The starting design was a 117-residue nanobody (VHH) that lay across a helical face and a neighbouring strand of its target, a ribosomal subunit interface protein from a Candidatus Parcubacteria bacterium. All structures and effects on binding described here were computed, not measured. Residues are numbered sequentially along each chain, not by an antibody scheme.

Target sequence: MKIKFEKKYLNINPEQFMQREAGYAHIHSHHTNKYSFVRRMTRDHYPRFHVYVKSNDEMIEIDLHLDQKQTSYEGNHAHNAEYEGEQVEQEVARLKGLLNEIYKRQK

Starting binder: EVQLVESGGGLVQTGGSLRLSCTASGSISSFFLMGWYRQVPGTQYELVAGITRSGITTYEDSVKGRFTISRDNAKNTLYLQMNSLKPEDTGMYYCAGDGEDYVRFSWGQGTQVTVSS

Structure prediction before any mutation:
């Protein structure tokens, strides 16, 4: 799920936002050599939120996915579609809420 | 532009309840996210509760179990039911919304909530 905005509308440093405001950890992308950000849902490494940031002179895009623990066994609990949809939407709502707080402070 | 107007604030004792309302001049179904934000004087704005178009809710940790966000698309109204109020809940409460494709925030003028000890 993507969060997109113009820099002139909401002027932020997206790396600082993800780390300082949203509580994400910076990691290296293992195959693109690009930065990305993760936030664990539990003390386990998975499931976790994973964010890629794209920016240019005009726009910022925050692209959010949920990294789930893949199972090798049928008996392991896979996350259902509502669990996947609910968690991603809820995290997008949290991130948009933080962006709106910053927006209001800048006005 | 959709205009948002809050109501329902006031003075209440600790342990009391209030219900905030936010009425929109247009369709609230056009928002991906609507929410209630608060500011205690001298502090930053914070999201208290949010609701998505699909009805997914989020809450600040300090209000979970005490506050309930809801919306009535037919009345173009967003609600915040606030129960078990504490003095630290005192602040100006704002209704705000955000579009789906690109971030565009709309804010109301606010309603004061004061919780006496």
């Amino acid at each position: 799920m993507k969060i997109k905005f113009e820099k002139k509308y909401l002027n932020i440093n997206p790396e600082q936002f993800m780390q300082r405001e949203a509580g994400y950890a910076h990691i290296h992308s293992h195959h693109t050599n690009k930065y990305s950000f993760v936030r664990r849902m539990t003390r386990d490494h998975y499931p976790r939120f994973h964010v890629y940031v794209k920016s240019n002179d005009e726009m910022i895009e925050i692209d959010l996915h949920l990294d789930q623990k893949q199972t090798s066994y049928e008996g392991n609990h896979a996350h259902n579609a509502e669990y996947e949809g609910e968690q991603v939407e809820q995290e997008v709502a949290r991130l948009k809420g933080l962006l709106n707080e910053i927006y209001k402070r800048q006005k | 532009e959709v205009q948002l107007v809050e109501s329902g604030g006031g003075l209440v004792q600790t342990g009391g309840s209030l219900r905030l309302s936010c009425t929109a001049s247009g369709s609230i179904s056009s928002f991906f996210l609507m929410g209630w934000y608060r500011q205690v004087p001298g502090t930053q704005y914070e999201l208290v509760a949010g609701i998505t178009r699909s009805g997914i809710t989020t809450y600040e940790d300090s209000v979970k179990g005490r506050f309930t966000i809801s919306r009535d698309n037919a009345k173009n109204t967003l609600y915040l039911q606030m129960n078990s109020l504490k003095p630290e809940d005192t602040g100006m409460y704002y209704c705000a919304g955000d579009g789906e494709d690109y971030v565009r925030f709309s804010w109301g003028q606010g309603t004061q909530v004061t919780v006496s000890s």

The binder's CDR2 sat against target Glu86, Glu89 and Gln90, and CDR1 covered Val92, Ala93 and Lys96. Framework residues met the helical face farther along, from Gly97 to Arg105. CDR3 reached from that face to the target's N-terminal strand and the loop residue Tyr9.

The first step introduced I56R in CDR2, where Ile56 had packed against target Glu86, Glu89 and Gln90. There was reason to expect much weaker binding. No reliable pose emerged, so new contacts could not be assigned. Although arginine complements glutamate in charge, the site may have needed isoleucine's compact, nonpolar shape.

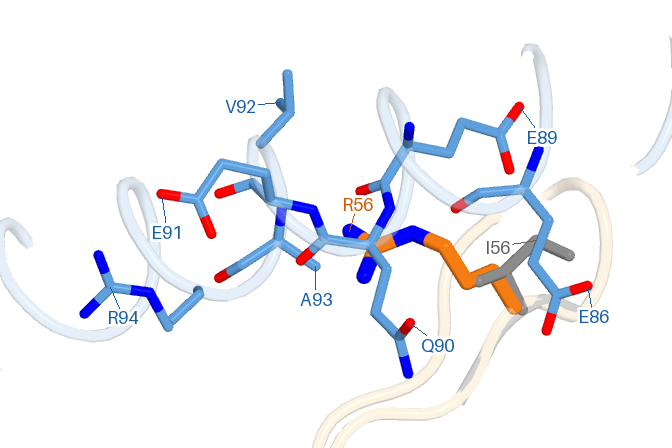
I56R laid onto the earlier design's pose near target Glu86, Glu89 and Gln90, with the old side chain gray, the new one orange and target residues blue. Each close-up shows one of several predicted models, with close polar atoms joined by dashes; only those that persist from model to model count as bonds in the text.

Step 2 made A96Y in CDR3, where the binder's Ala96 had only grazed target Asn100. The substitution decreased predicted affinity. Tyrosine made no closer contact with Asn100. Binder Tyr37 gained a hydrogen bond to the backbone of target Gly97, but framework contacts with target Glu101, Tyr103 and Arg105 were lost, suggesting that the large ring disturbed the framework's fit.

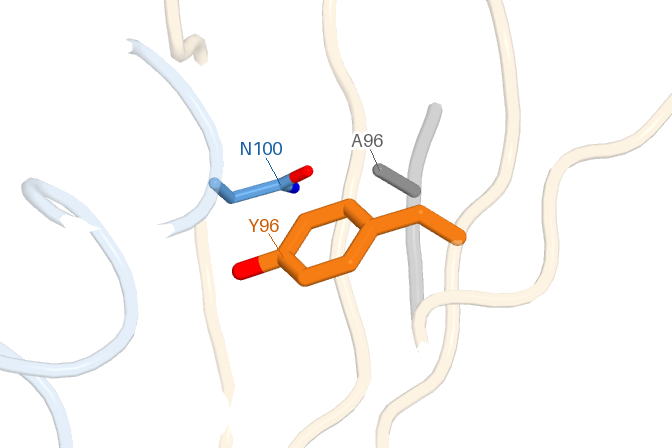
A96Y beside target Asn100.

Step 3 combined S54N and T58N in CDR2. Ser54 had hydrogen-bonded to target Glu89, while Thr58 had scarcely reached Gln90. The pair was predicted to make the nanobody bind better, and this variant became the running best. Asn54 kept the bond to Glu89 and added packing, while Asn58 packed against Gln90 and hydrogen-bonded to its side chain and backbone. The longer amides probably reached these polar partners more easily, though neither substitution was tested alone.

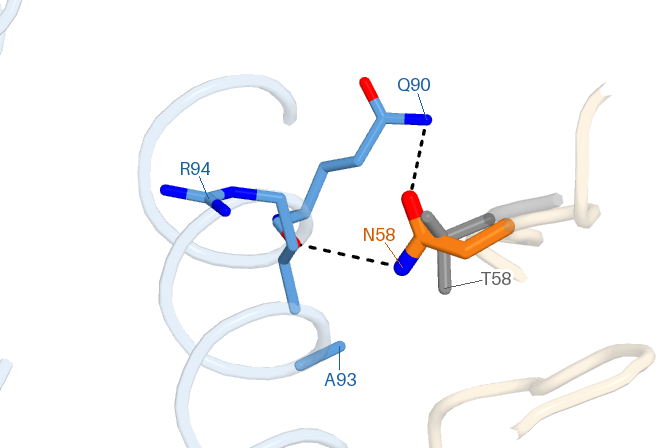
T58N with target Gln90, Ala93 and Arg94.

Step 4 tried N54H at the asparagine that hydrogen-bonded to and packed against target Glu89. The variant roughly matched the running best in predicted binding and was not adopted. Histidine preserved both interactions, apparently serving as an equivalent hydrogen-bond donor.

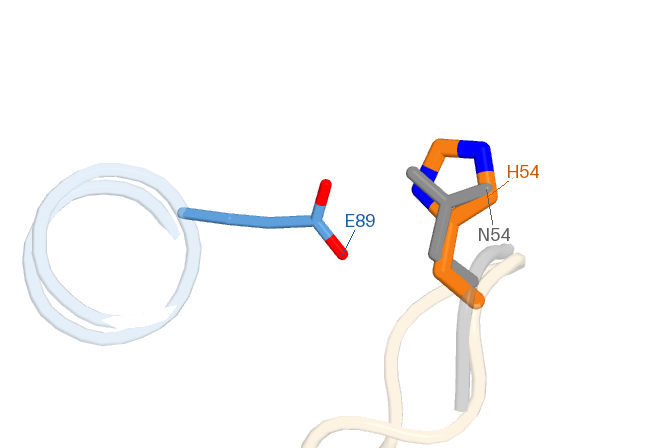
N54H beside target Glu89.

Step 5 paired T52R with N58Y. Thr52 had packed and hydrogen-bonded with target Glu89, and Asn58 had done likewise with Gln90. With these substitutions included, the binder was expected to fall far short of the running best. It could not be placed on the target with confidence. Both replacements were much larger and may have crowded CDR2 against the helix, but either could have been responsible.

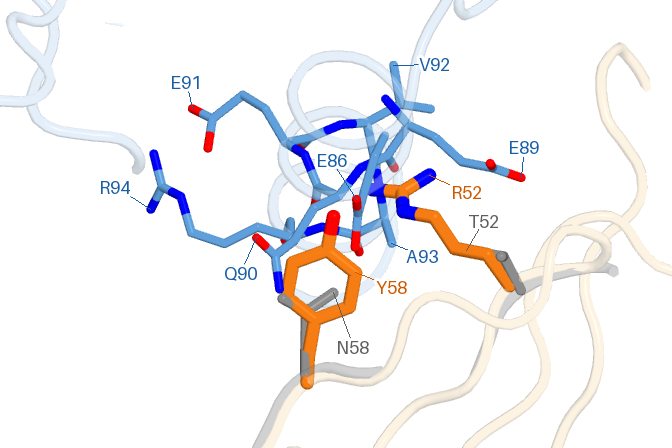
N58Y and T52R laid onto the earlier design's pose near target Glu89, Gln90 and Ala93.

Step 6 introduced F32L and T57V. Phe32 in CDR1 had rested against target Met1, Glu89, Val92 and Lys96, and Thr57 had hydrogen-bonded through its backbone to Gln90. The calculations pointed to much weaker binding and gave no dependable pose. Leucine may have covered too little of the Phe32 site, although valine could also have altered the shape of CDR2.

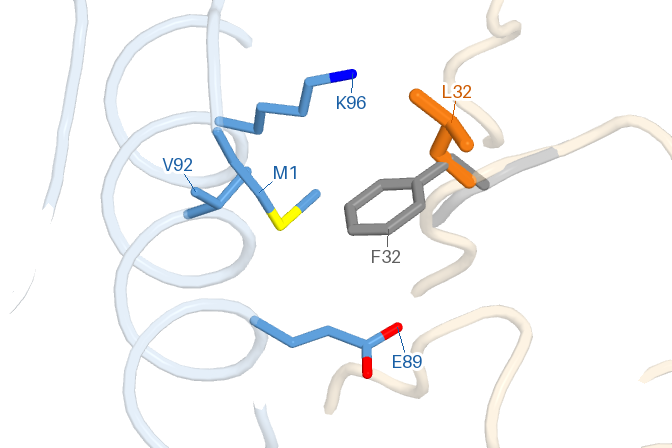
F32L laid onto the earlier design's pose among target Met1, Glu89, Val92 and Lys96.

Step 7 combined F32I, at the same CDR1 site, with R104K in CDR3. Arg104 had formed a salt bridge with target Glu6 and packed against Tyr9. Introducing the pair sharply decreased predicted affinity, and the binding pose was again uncertain. Lysine retains the charge but lacks arginine's flat guanidinium group, which may have mattered. The feature shared with step 6, however, was loss of the aromatic ring at position 32.

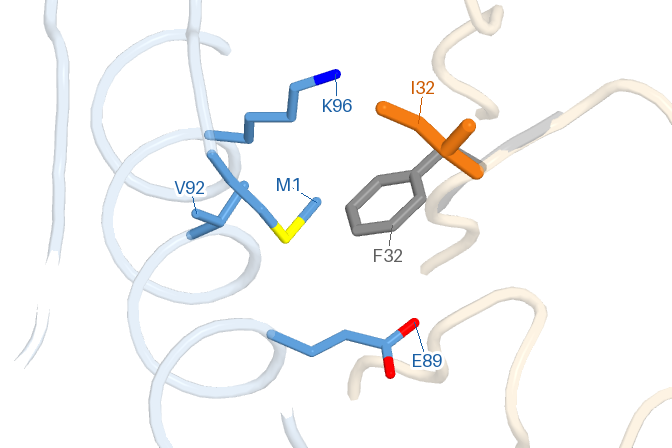
F32I laid onto the earlier design's pose among target Met1, Glu89, Val92 and Lys96.

Step 8 made T52L and T57S, changing the threonines that hydrogen-bonded to target Glu89 and, through the backbone, to Gln90. The resulting nanobody was predicted to bind far worse. Leu52 packed against Glu89, Gln90 and Ala93 but could not supply the hydrogen bond, and Ser57 made no persistent contact. Binder Asn54 and Ile56 lost their packing on Glu89, and Asn58 lost its bond to the Gln90 backbone. Added nonpolar contact apparently did not compensate for a disrupted polar network.

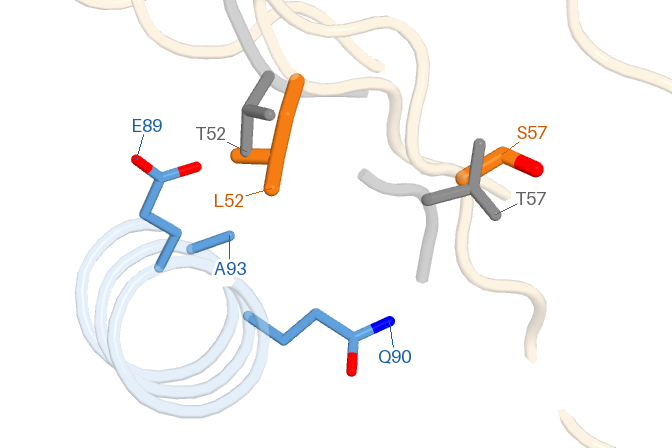
T52L and T57S with target Glu89, Gln90 and Ala93.

Step 9 introduced Y102L and F105W in CDR3. Tyr102 had packed against target Lys4 and Met59. Phe105 had lain among target Tyr9, Leu99, Asn100 and Tyr103, with a backbone hydrogen bond to Tyr9. The variant underperformed the running best in the prediction. Leu102 touched Lys4 and Phe5, Trp105 kept the old contacts and added target Leu10, and binder Val103 gained packing on Lys4. Yet Asn58 lost part of its hold on Gln90, so the bulkier ring or the change at 102 may have shifted the whole binder.

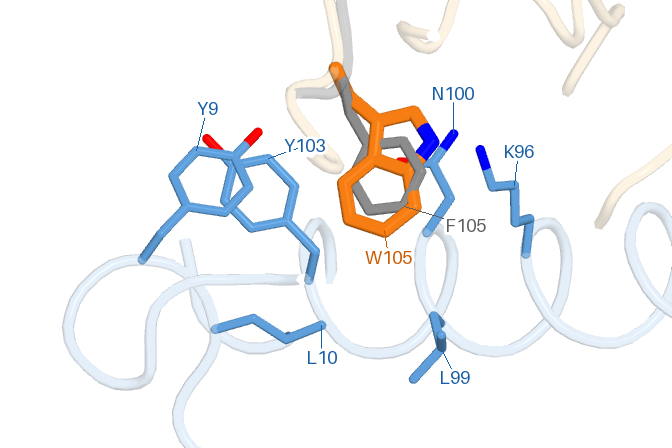
F105W among target Tyr9, Leu10, Leu99, Asn100 and Tyr103.

Step 10 tested F32W alone, replacing the ring that contacted target Met1, Glu89, Val92 and Lys96. With tryptophan included, the binder was expected to outbind the running best, and the substitution was carried forward. Trp32 retained those contacts and also reached Ala93. Taken with the leucine and isoleucine variants, this suggested that the site rewards a broad aromatic surface.

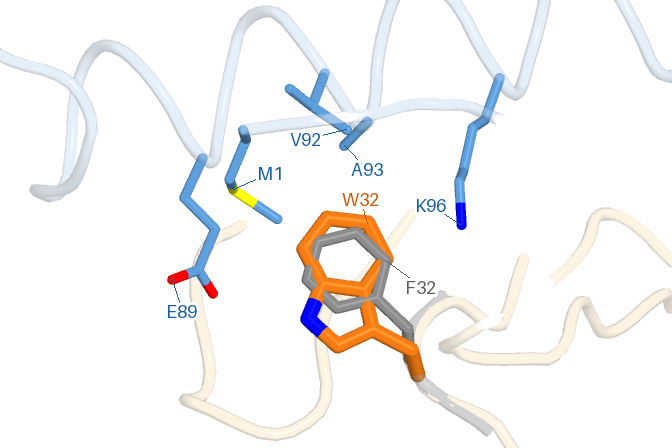
F32W with target Met1, Glu89, Val92, Ala93 and Lys96.

Step 11 combined I56R with V103F. Ile56 had packed on target Glu86, Glu89 and Gln90, while the binder's Val103 had paired backbone to backbone with target Lys4 and packed against Phe5. There was reason to expect far weaker binding, and no credible pose was obtained. I56R alone had behaved the same way in step 1, so little could be concluded about V103F.

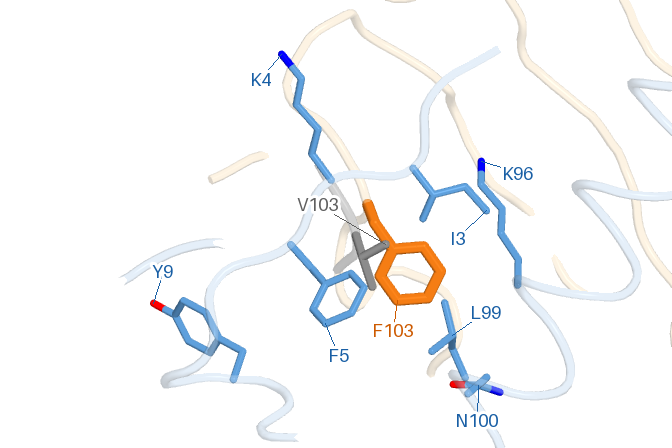
V103F near target Ile3, Lys4, Phe5 and Leu99.

Step 12 made A96T and Y102I in CDR3. The binder's Ala96 had only brushed target Asn100, and Tyr102 had packed against Lys4 and Met59. The pair increased predicted affinity and entered the running best. Thr96 still made little contact, and Ile102 kept only the packing on Lys4. Elsewhere, binder Asp101 gained a salt bridge with target Lys4, and binder Tyr37 hydrogen-bonded to the Gly97 backbone. The benefit therefore seemed indirect, perhaps from better seating of CDR3, and could not be assigned to either substitution.

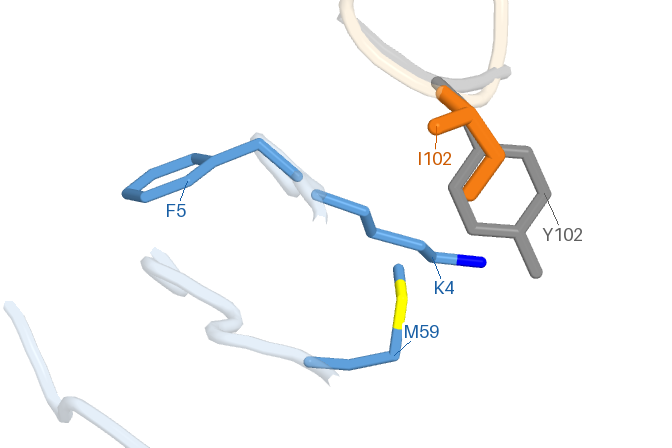
Y102I near target Lys4, Phe5 and Met59.

Step 13 introduced F105L, where the binder's phenylalanine packed against target Leu99, Asn100 and Tyr103 and bonded through its backbone to Tyr9. The substitution was predicted to make the nanobody bind far worse. Leucine kept the backbone bond and the contacts with Asn100 and Tyr103 but no longer reached Leu99. It probably left this hydrophobic site underfilled.

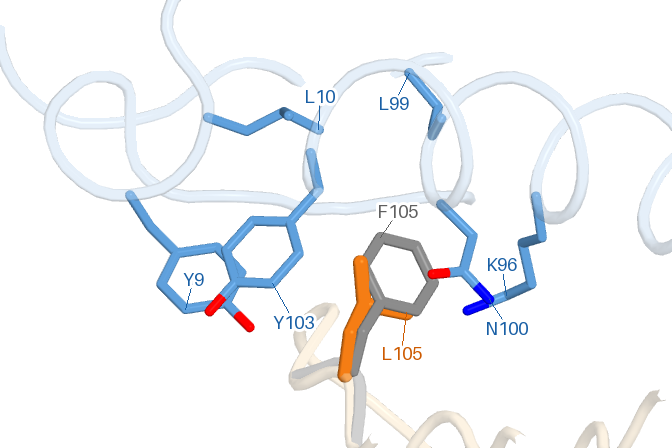
F105L among target Tyr9, Leu99, Asn100 and Tyr103.

Step 14 paired R104W with F105D, replacing the arginine that engaged target Glu6 and Tyr9 and the phenylalanine beside target Leu99. The variant was predicted to underperform the running best by a wide margin, and its pose was unresolved. Tryptophan cannot form the Glu6 salt bridge, and aspartate would put a charge into a largely nonpolar site. Either change could plausibly have sufficed.

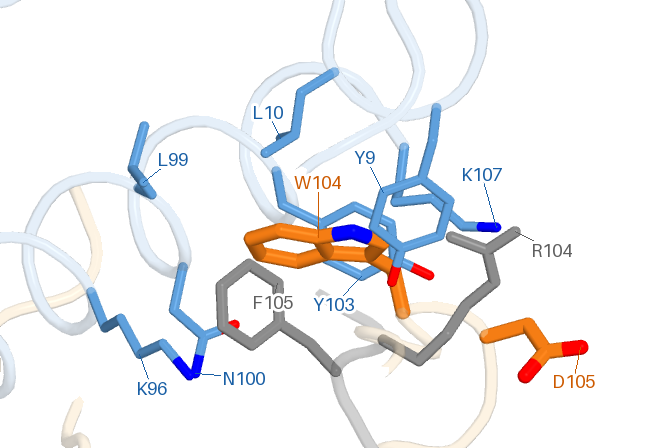
F105D and R104W laid onto the earlier design's pose near target Tyr9, Leu99, Asn100 and Tyr103.

Step 15 tried N54R at the asparagine that packed and hydrogen-bonded with target Glu89. With arginine included, the binder was expected to track the running best closely, and Asn54 was retained. Arg54 kept the packing and formed a salt bridge with Glu89. The cost of desolvating and ordering a long charged side chain may have offset that attraction.

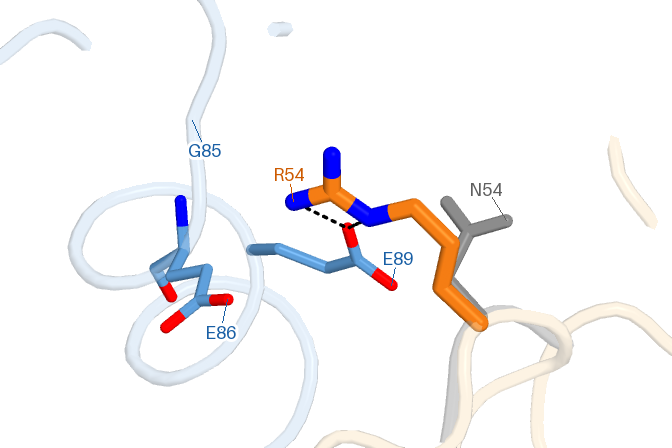
N54R near target Gly85, Glu86 and Glu89.

Step 16 made D98E and D101E, lengthening the CDR3 aspartates that formed salt bridges with target Lys96 and Lys4, respectively. Predicted binding was neither appreciably stronger nor weaker, and the aspartates stayed. Binder Glu98 kept its salt bridge and added packing on Lys96, whereas binder Glu101 hardly touched Lys4. The gain and loss may have cancelled, or both may have been minor.

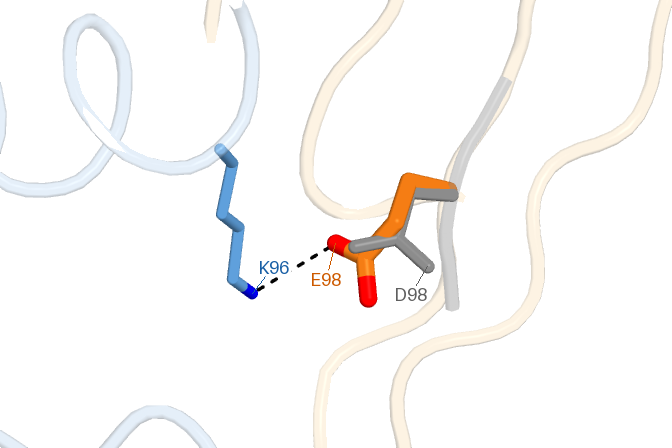
D98E beside target Lys96.

Step 17 combined N54R with G99A. Asn54 had engaged target Glu89, and the binder's Gly99 had made a backbone hydrogen bond to target Lys96. The pair left predicted affinity essentially unchanged and was not kept. Arg54 again formed a salt bridge, while Ala99 lost the hydrogen bond and only skimmed Lys96. Since N54R alone had been neutral, that backbone bond appeared to contribute little.

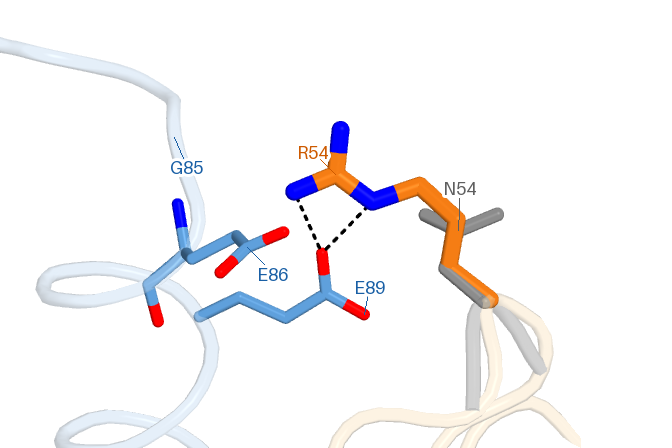
N54R with target Gly85, Glu86 and Glu89.

Step 18 introduced N54S and V103F. Asn54 had packed and hydrogen-bonded with target Glu89, and the binder's Val103 had paired with the Lys4 backbone while packing on Lys4 and Phe5. The variant was predicted to bind far worse. Ser54 kept only the hydrogen bond. Phe103 preserved the backbone pairing and contacted target Ile3, Phe5, Lys96 and Leu99, but packing on Lys4 and the Asp101 salt bridge disappeared. The ring may have wedged between strand and helix and displaced CDR3, although the return to serine could also have contributed.

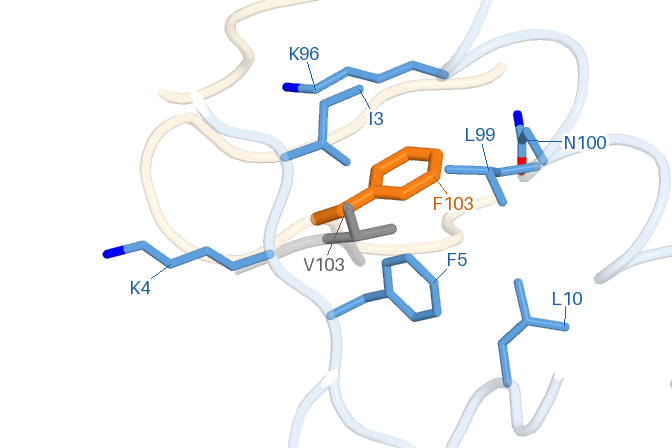
V103F among target Ile3, Lys4, Phe5, Lys96 and Leu99.

The best design overall came from step 12 and carried F32W, S54N, T58N, A96T and Y102I. It had a confidently modelled interface and was predicted to bind far better than the starting design, although the Asn58 contacts seen in step 3 were no longer evident.

Final binder: EVQLVESGGGLVQTGGSLRLSCTASGSISSFWLMGWYRQVPGTQYELVAGITRNGITNYEDSVKGRFTISRDNAKNTLYLQMNSLKPEDTGMYYCTGDGEDIVRFSWGQGTQVTVSS

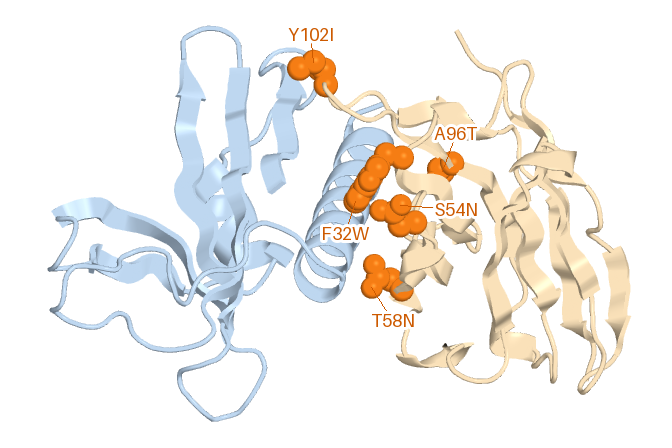
The whole final complex, with the target pale blue, the binder pale orange and the side chains that differ from the start shown as orange spheres.

For this target, the predictions favored aromatic side chains at two binder positions: tryptophan at 32, over target Met1, Val92, Ala93 and Lys96, and phenylalanine at 105, against target Leu99 and Tyr103. Around target Glu89 and Gln90, they favored a small hydroxyl-bearing residue at 52, isoleucine at 56 and a hydrogen-bond donor at 54, where asparagine, histidine and arginine served about equally. Along the target's strand, the best design used compact branched residues at 102 and 103, backbone pairing with Lys4, and Arg104 opposite Glu6. An acidic residue at 98 met target Lys96, while binder Tyr37, Gln44, Tyr45 and Trp107, never varied, covered the rest of the helical face.

The predictions argued against arginine at 56, tyrosine at 96 and leucine at 105. Less certainly, because the substitutions came in pairs, they also disfavored aliphatic residues at 32, large residues at 52, phenylalanine at 103, replacement of Thr57 or Arg104, and tryptophan or aspartate at 105. Extra contacts or complementary charge did not by themselves improve predicted binding, and appeared to help only when the surrounding fit was preserved.